Target, an anti-sigma factor antagonist from Streptosporangiaceae: MAIPLEITVSDHQAASVVALAGELDIATGDVLRGAIRDLIQRGRVRLVVDASVLQFCDSYGLEALLEMHDTLREAGGSMCLAGVHGVLRLVLDVTGTETLKIRPTPAEALADVLVAPVRDVTMSERRERPALSGLA

Starting binder, a 69-residue minibinder: MEELLREAIEDFLRQAEEAPPEARQHYLGRFEEQLEFLIPVAKEAGLSEEEVREIFEEQLAGYLRKVAQ

Backbone model:
Amino acid sequence: MAIPLEITVSDHQAASVVALAGELDIATGDVLRGAIRDLIQRGRVRLVVDASVLQFCDSYGLEALLEMHDTLREAGGSMCLAGVHGVLRLVLDVTGTETLKIRPTPAEALADVLVAPVRDVTMSERRERPALSGLA
Amino acid sequence: MEELLREAIEDFLRQAEEAPPEARQHYLGRFEEQLEFLIPVAKEAGLSEEEVREIFEEQLAGYLRKVAQ
């Protein structure tokens, strides 16, 4: 029985919740990357990654999360993890990484990303994206 | 640290208990992969690899005895 990564996206005002179910590893990391890049292309850059029912994450899965955090920051947005538990929570607690913001619940993470300030990356995105995507 | 490691292991074993019997071997295989993920982190926190493996094996052995009853 295979347990792939299933992603469900729901929109909440200017933010979107990306709920992860199943296993995030070297085989499924591209599923996460594709989903987040698609959201960025749609102008959705304030993301909550809900890991409350994520059943497995290894070092490759963590690397994918960190990469997507950086990609969102480059797009002028932000990412907050919610519901992190088990081994992933232990790893994040021990490493003390300030890169990934973590909240206990999706509701708290939503509040965090909805009030996050817009950064210099938004100015870079403005120069690039409004000129190209404004044709619609 | 050691308490946090035991809690993380216990959480994963609970998932294996809740899984259908036909999925159990899959979760046990993933459990062993979690050990490889944890060892470098636990070493940064001051545990030796041997200590981590001992805790992992103790928890797994307890789980296997429980399931085999």
């Amino acid at each position: 029985m295979a347990i792939p990564l299933e992603i469900t996206v729901s929109d909440h005002q200017a933010a979107s919740v990306v709920a992860l179910a199943g296993e995030l590893d070297i085989a499924t990391g591209d599923v996460l990357r594709g989903a987040i890049r698609d959201l960025i292309q749609r102008g959705r850059v304030r993301l909550v990654v809900d890991a409350s029912v994520l059943q497995f994450c290894d070092s490759y899965g963590l690397e994918a999360l960190l990469e997507m955090h950086d990609t969102l920051r480059e797009a002028g947005g932000s990412m907050c993890l919610a519901g992190v538990h088990g081994v992933l929570r232990l790893v994040l607690d021990v490493t003390g990484t300030e890169t990934l913001k973590i909240r206990p619940t999706p509701a708290e993470a939503l509040a965090d990303v909805l009030v996050a300030p817009v950064r210099d990356v938004t100015m870079s995105e403005r120069r690039e994206r409004p000129a190209l995507s404004g044709l619609a | 640290m050691e308490e946090l490691l035991r809690e993380a292991i216990e959480d994963f074993l609970r998932q294996a208990e809740e899984a259908p019997p036909e999925a159990r071997q899959h979760y046990l295989g993933r459990f062993e992969e979690q050990l490889e993920f944890l060892i470098p982190v636990a070493k940064e926190a001051g545990l030796s690899e041997e200590e981590v493996r001992e805790i992992f094996e103790e928890q797994l052995a307890g789980y296997l005895r429980k399931v085999a009853q």

All structures and binding effects described here are computed predictions, not laboratory measurements.

## Mutant 1

Met1Phe + Leu5Val + Glu22Trp + Phe37Asn is inferior by the score to the starting design, our first template. In the template's second helix, Phe37 rests against target Cys57, Asp58, Ser59, Leu62, Val87 and Val91. Near the N-terminus, binder Met1 and Leu5 cover target Leu90, while binder Glu22 is peripheral. The mutant has no reliable pose. Small, polar asparagine seems a poor replacement for a ring in a largely nonpolar site, though any of the substitutions could contribute.

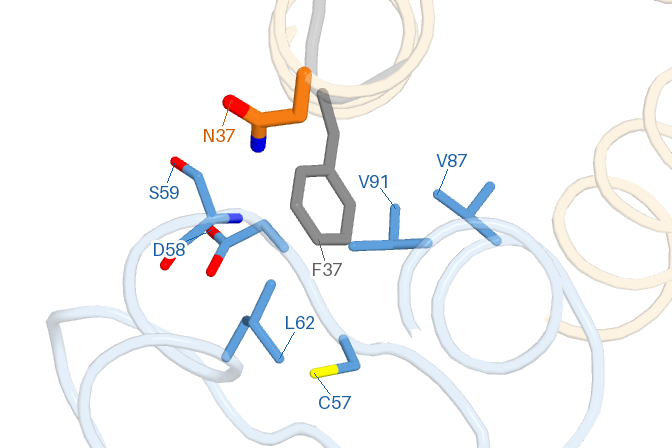
Phe37Asn, with the old side chain gray, the new one orange, and target residues including Leu62, Val87 and Val91 blue. Throughout, dashed lines are the polar contacts of just the one model drawn; the text counts only contacts that most of the models share.

## Mutant 2

Arg30Leu + Glu33Gly + Glu36Asp is predicted to be deleterious, and its placement is uncertain. Binder Arg30 forms salt bridges with target Glu23 and Asp25 and, like binder Glu33, leans on target Phe56; binder Glu36 has no steady partner. Leucine cannot pair with acids, and glycine both removes a side chain and tends to loosen a helix, so either could be responsible.

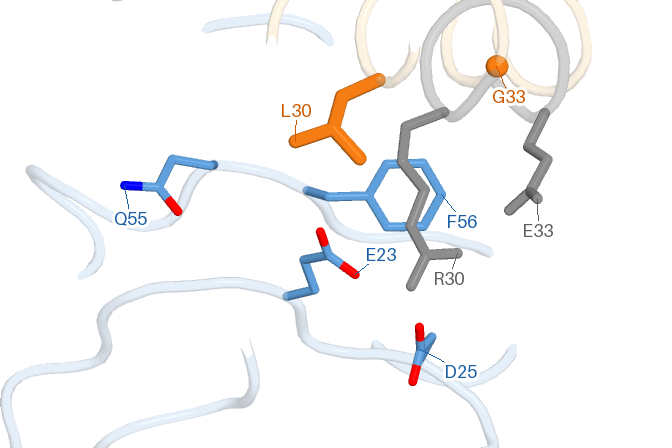
Arg30Leu and Glu33Gly near target Glu23, Asp25 and Phe56.

## Mutant 3

Glu33Val alone is predicted to be neutral, so the template stays. Valine keeps the contact with target Phe56 and adds target Asp58, while binder Tyr27 loses its packing against target Ile3. Position 33 apparently does not need a charge.

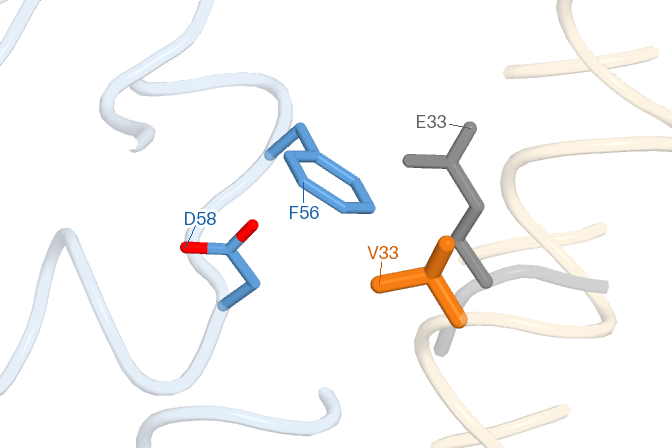
Glu33Val beside target Phe56 and Asp58.

## Mutant 4

With Phe37Ile, the binder is less likely to bind, by the model, and does not dock convincingly. Isoleucine is hydrophobic but shorter and branched near the backbone. It probably cannot span the surface from target Cys57 to Val91 as the flat ring does, which suggests that size and shape matter here.

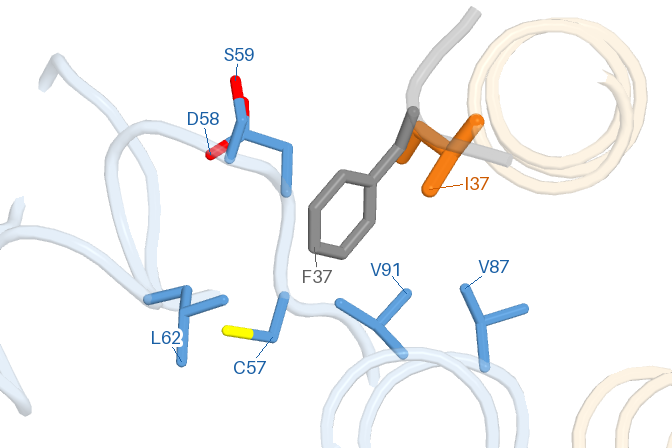
Phe37Ile among target Cys57, Leu62, Val87 and Val91.

## Mutant 5

Glu17Arg scores about level with the template and is not kept. Neither side chain at this first-helix position steadily touches the target, which presumably explains why reversing the charge matters so little.

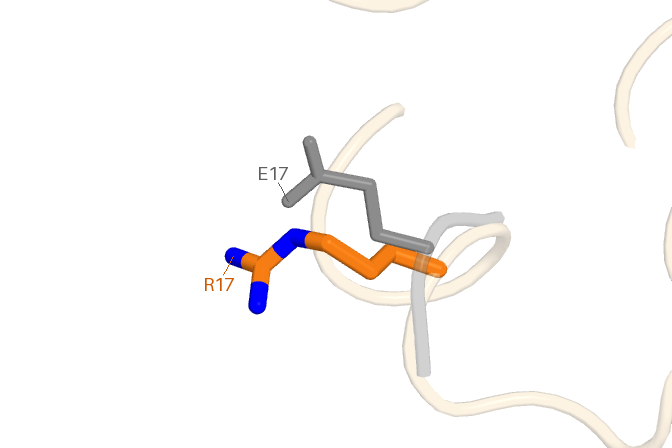
Glu17Arg, with no target residue near enough to draw.

## Mutant 6

Leu4Ile + Leu5Ile + Ala8Val is inferior by the score, with no dependable pose. In the first helix, both leucines lie against target Leu90, and Ala8 sits on target Gly86 and Val87. Valine may crowd that close approach, and adding several β-branched residues may strain the helix, but their effects cannot be separated.

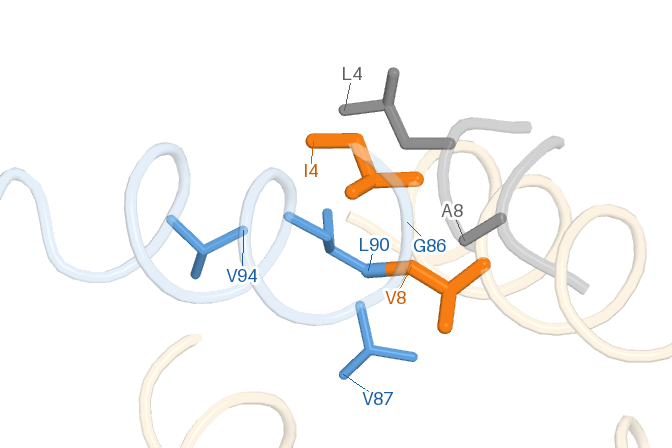
Ala8Val and Leu4Ile near target Gly86, Val87 and Leu90.

## Mutant 7

The model rates Glu22Gln + Leu38Ile + Val41Lys less likely to bind and cannot place it confidently. Binder Leu38 covers target Val87 and Leu90, and binder Val41 meets target Val91 and Val94. Putting lysine's charge on this greasy surface is a plausible cause. Binder Glu22 only brushes target Met1.

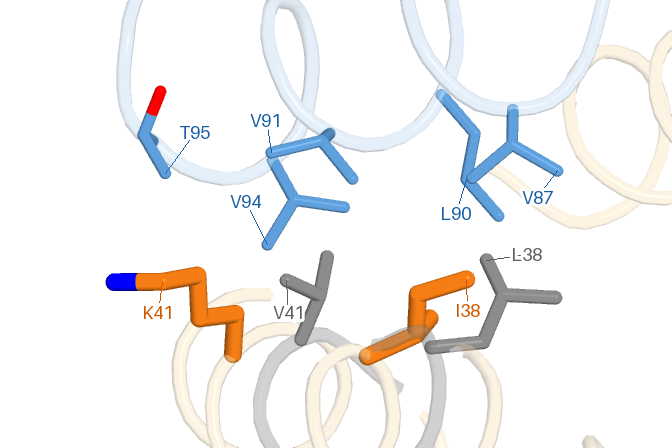
Val41Lys and Leu38Ile facing target Val87, Leu90, Val91 and Val94.

## Mutant 8

Ala8Leu + Tyr27Phe + Phe37Gln is predicted to be deleterious. No clear pose emerges. The binder again gives up its Phe37 ring, perhaps explanation enough. Leucine may also be too bulky against target Gly86, while binder position 27, beside target Ile3, loses only a hydroxyl.

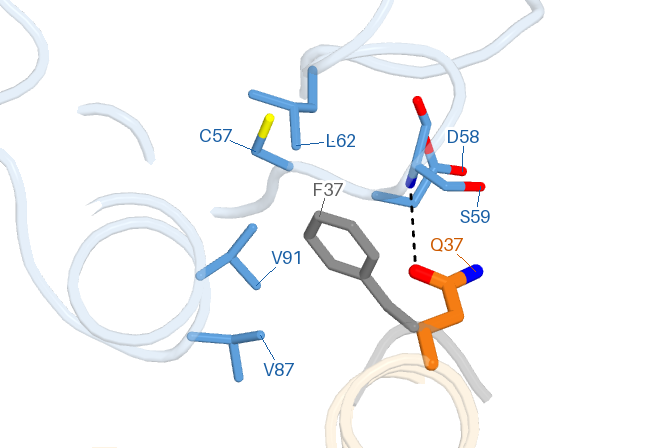
Phe37Gln among target Cys57, Leu62, Val87 and Val91.

## Mutant 9

Asp11Glu + Gln15Val + Glu33Val + Glu44Arg is superior by the score and becomes the template. In the first helix, Asp11 only grazes target His85 and Gly86, whereas the longer Glu11 packs against His85 and hydrogen-bonds to it and to the Gly86 backbone. Binder Val15 settles onto target Gln55, which glutamine scarcely reaches. Binder Val33 stays on target Phe56, and binder Arg44 remains marginal.

Elsewhere, binder His26 gains a hydrogen bond to the backbone of target Met1, and binder Gln34 loses one to that of target Cys57. Glutamate's reach is an attractive explanation, but the gain belongs to the whole set.

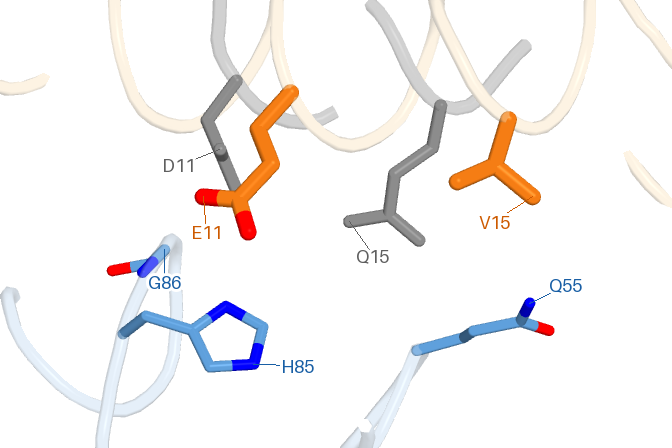
Asp11Glu and Gln15Val beside target Gln55, His85 and Gly86.

## Mutant 10

Glu11Asp + Leu38Tyr + Arg44Lys is far inferior to the new template by the score, and lacks a trustworthy pose. Shortening binder residue 11 probably forfeits its hydrogen bonds to target His85 and Gly86. Tyrosine adds bulk over target Val87 and Leu90, and lysine preserves a peripheral charge. This mutant alone cannot apportion the loss.

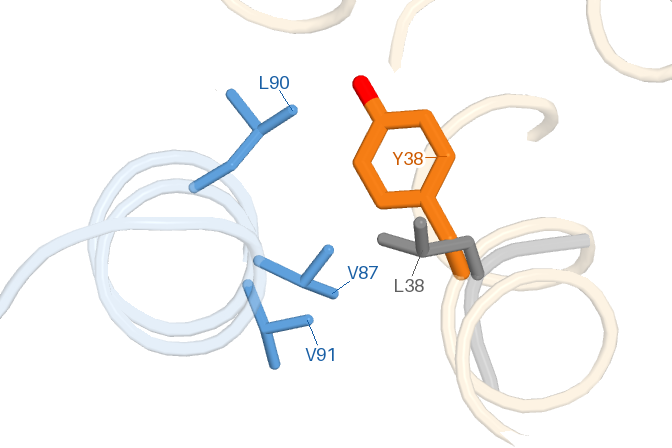
Leu38Tyr near target Val87, Leu90 and Val91.

## Mutant 11

Arg30Trp is predicted to be strongly deleterious, leaving the binder without a settled position. Tryptophan could in principle pack against target Phe56, but it cannot replace the salt bridges to target Glu23 and Asp25. Together with Mutant 2, this single substitution points to a need for positive charge, although bulk may also hurt.

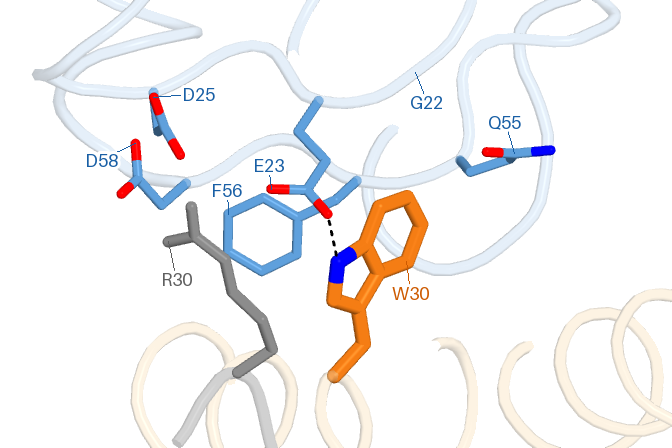
Arg30Trp near target Glu23, Asp25 and Phe56.

## Mutant 12

Phe12Trp makes binding less likely, by the model, and the pose becomes uncertain. Binder Phe12 hardly reaches target Gln55 and Phe56, so its contacts do not explain the result. The larger ring might disturb the binder's own packing.

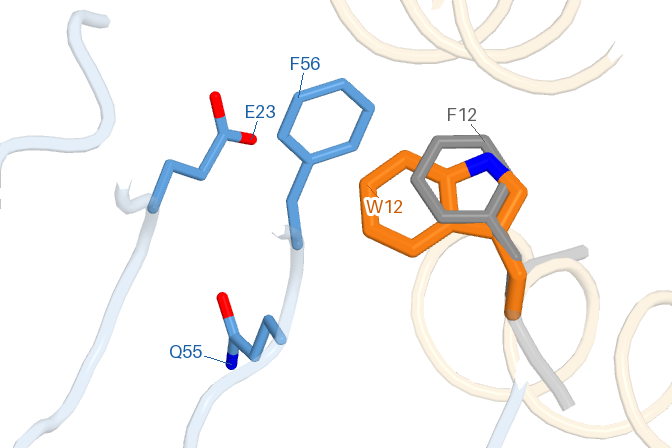
Phe12Trp near target Glu23, Gln55 and Phe56.

## Mutant 13

Glu11Leu + Ala23Val + Tyr27Arg + Arg44Asn is inferior by the score and is not reliably docked. Binder positions 23, 27 and 44 only skim the target in this template. The clearest chemical loss is at binder position 11, where leucine's side chain cannot hydrogen-bond to target His85 or Gly86.

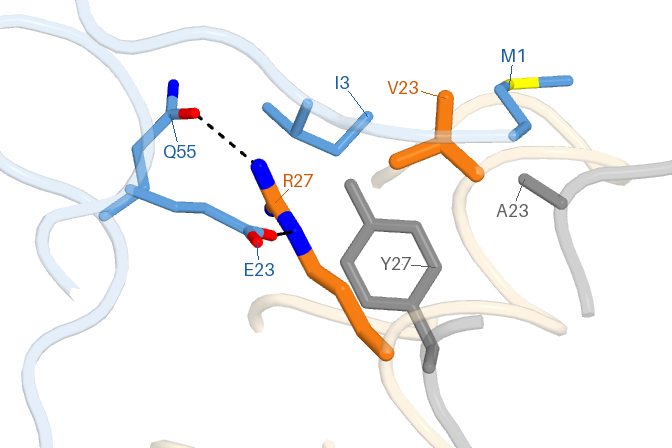
Tyr27Arg and Ala23Val near target Met1, Ile3 and Glu23.

## Mutant 14

Glu11Arg + His26Asp + Leu38Ala is predicted to be deleterious, with no firm pose. Arginine reverses the charge facing target His85. Binder His26 packs on target Ile3 and hydrogen-bonds to target Met1 and Glu23, and aspartate might repel that glutamate. Alanine would leave target Val87 and Leu90 less covered. Each is a credible cause.

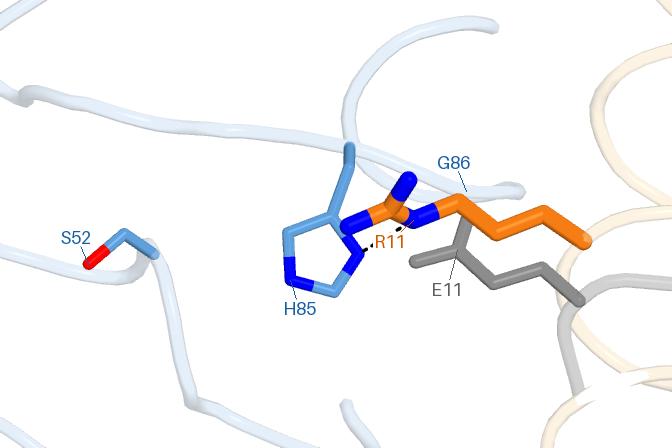
Glu11Arg near target Ser52, His85 and Gly86.

## Mutant 15

By the model, Glu11Asp + Ala23Gly + Arg30Met + Val33Ala is much less likely to bind. Its placement is unresolved. Methionine resembles arginine in its flexible chain but offers no charge to target Glu23 and Asp25. The other substitutions shorten side chains facing target His85, Met1 and Phe56, possibly compounding the loss.

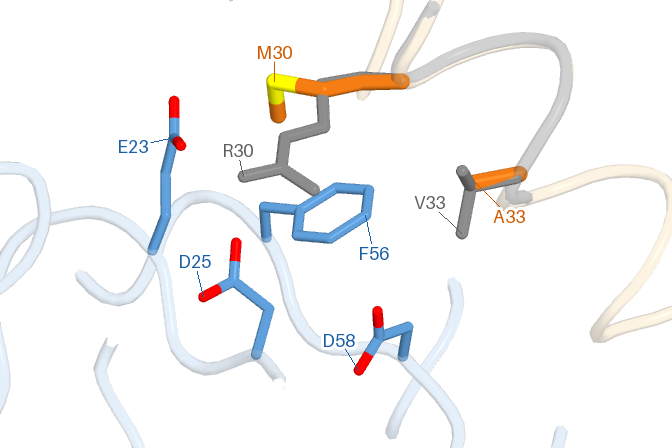
Arg30Met and Val33Ala near target Glu23, Asp25 and Phe56.

## Mutant 16

Glu11Asn + Glu22Trp + Leu38Glu is markedly inferior by the score, and no convincing complex forms. Glutamate at binder position 38 would press a charge against nonpolar target Val87 and Leu90, and asparagine may fall short of target His85. Binder Glu22 has no steady contact to lose.

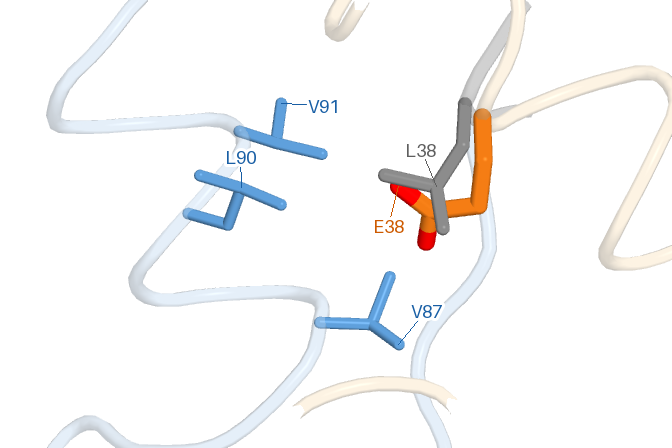
Leu38Glu, overlaid on the template's pose, near target Val87, Leu90 and Val91.

## Mutant 17

Leu5Ile is predicted to be beneficial and is carried forward as the template. Leucine lies against target Leu90, whereas isoleucine only brushes it, so the contacts do not account for the gain. The result also suggests that this substitution was not, by itself, the problem in Mutant 6.

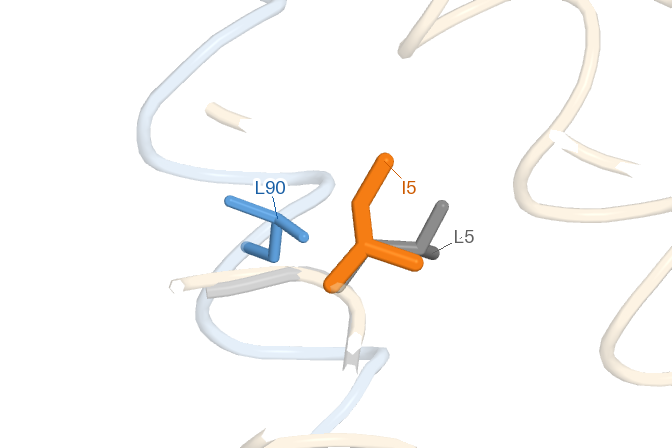
Leu5Ile beside target Leu90.

## Mutant 18

Leu4Glu + Ile5Leu + Leu38Tyr is far superior by the score and replaces the template. Binder Glu4 largely withdraws from target Leu90, while the restored Leu5 packs against it again. Binder Tyr38 covers target Val87 and Leu90 as leucine did, and binder Gln34 regains its hydrogen bond to the backbone of target Cys57.

The ring may cover this patch more fully, but no substitution is tested alone. Tyrosine is evidently tolerated here, so the loss in Mutant 10 more probably reflects its companions or the different template.

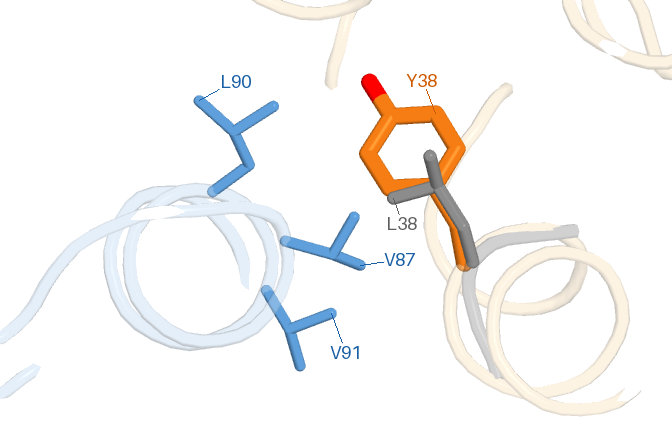
Leu38Tyr against target Val87, Leu90 and Val91.

## The final design

Mutant 18 is the best overall, with a confidently modelled interface and a score far superior to the start. It carries Leu4Glu + Asp11Glu + Gln15Val + Glu33Val + Leu38Tyr + Glu44Arg.

Final sequence: MEEELREAIEEFLRVAEEAPPEARQHYLGRFEVQLEFYIPVAKRAGLSEEEVREIFEEQLAGYLRKVAQ

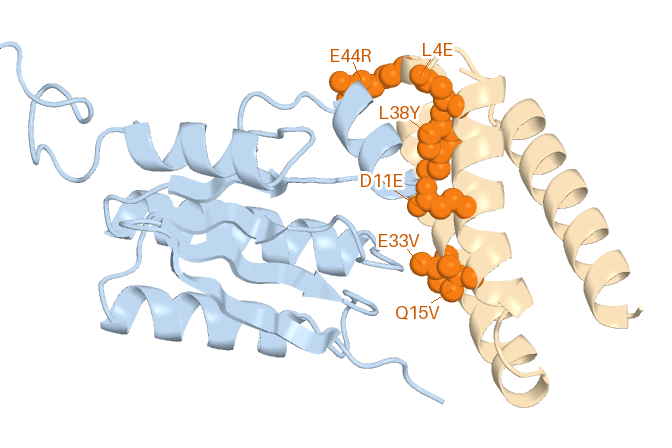
The final complex, with the target pale blue, the binder pale orange and side chains that differ from the start as orange spheres.

## What this target wants

The predictions favor a hydrophobic center flanked by well-matched polar contacts. Single substitutions give the firmest support to binder Phe37, a broad ring over target Leu62 and Val91, and binder Arg30, a positive charge for target Glu23 and Asp25.

Less directly, they favor covering target Val87, Leu90, Val91 and Val94 with an aliphatic residue at binder position 5, a small alanine at 8, tyrosine or leucine at 38 and valine at 41. At the edges, binder Glu11 reaches target His85, binder His26 engages target Met1 and Glu23, and binder Gln34 bonds to the backbone of target Cys57. Binder position 33 accepts valine or glutamate against target Phe56.

In the binder, the predictions argue against shrinking Phe37, removing Arg30's charge or enlarging Phe12. On the weaker evidence of combined substitutions, they also discourage shortening Glu11, adding bulk at position 8 and placing charges at 38 or 41.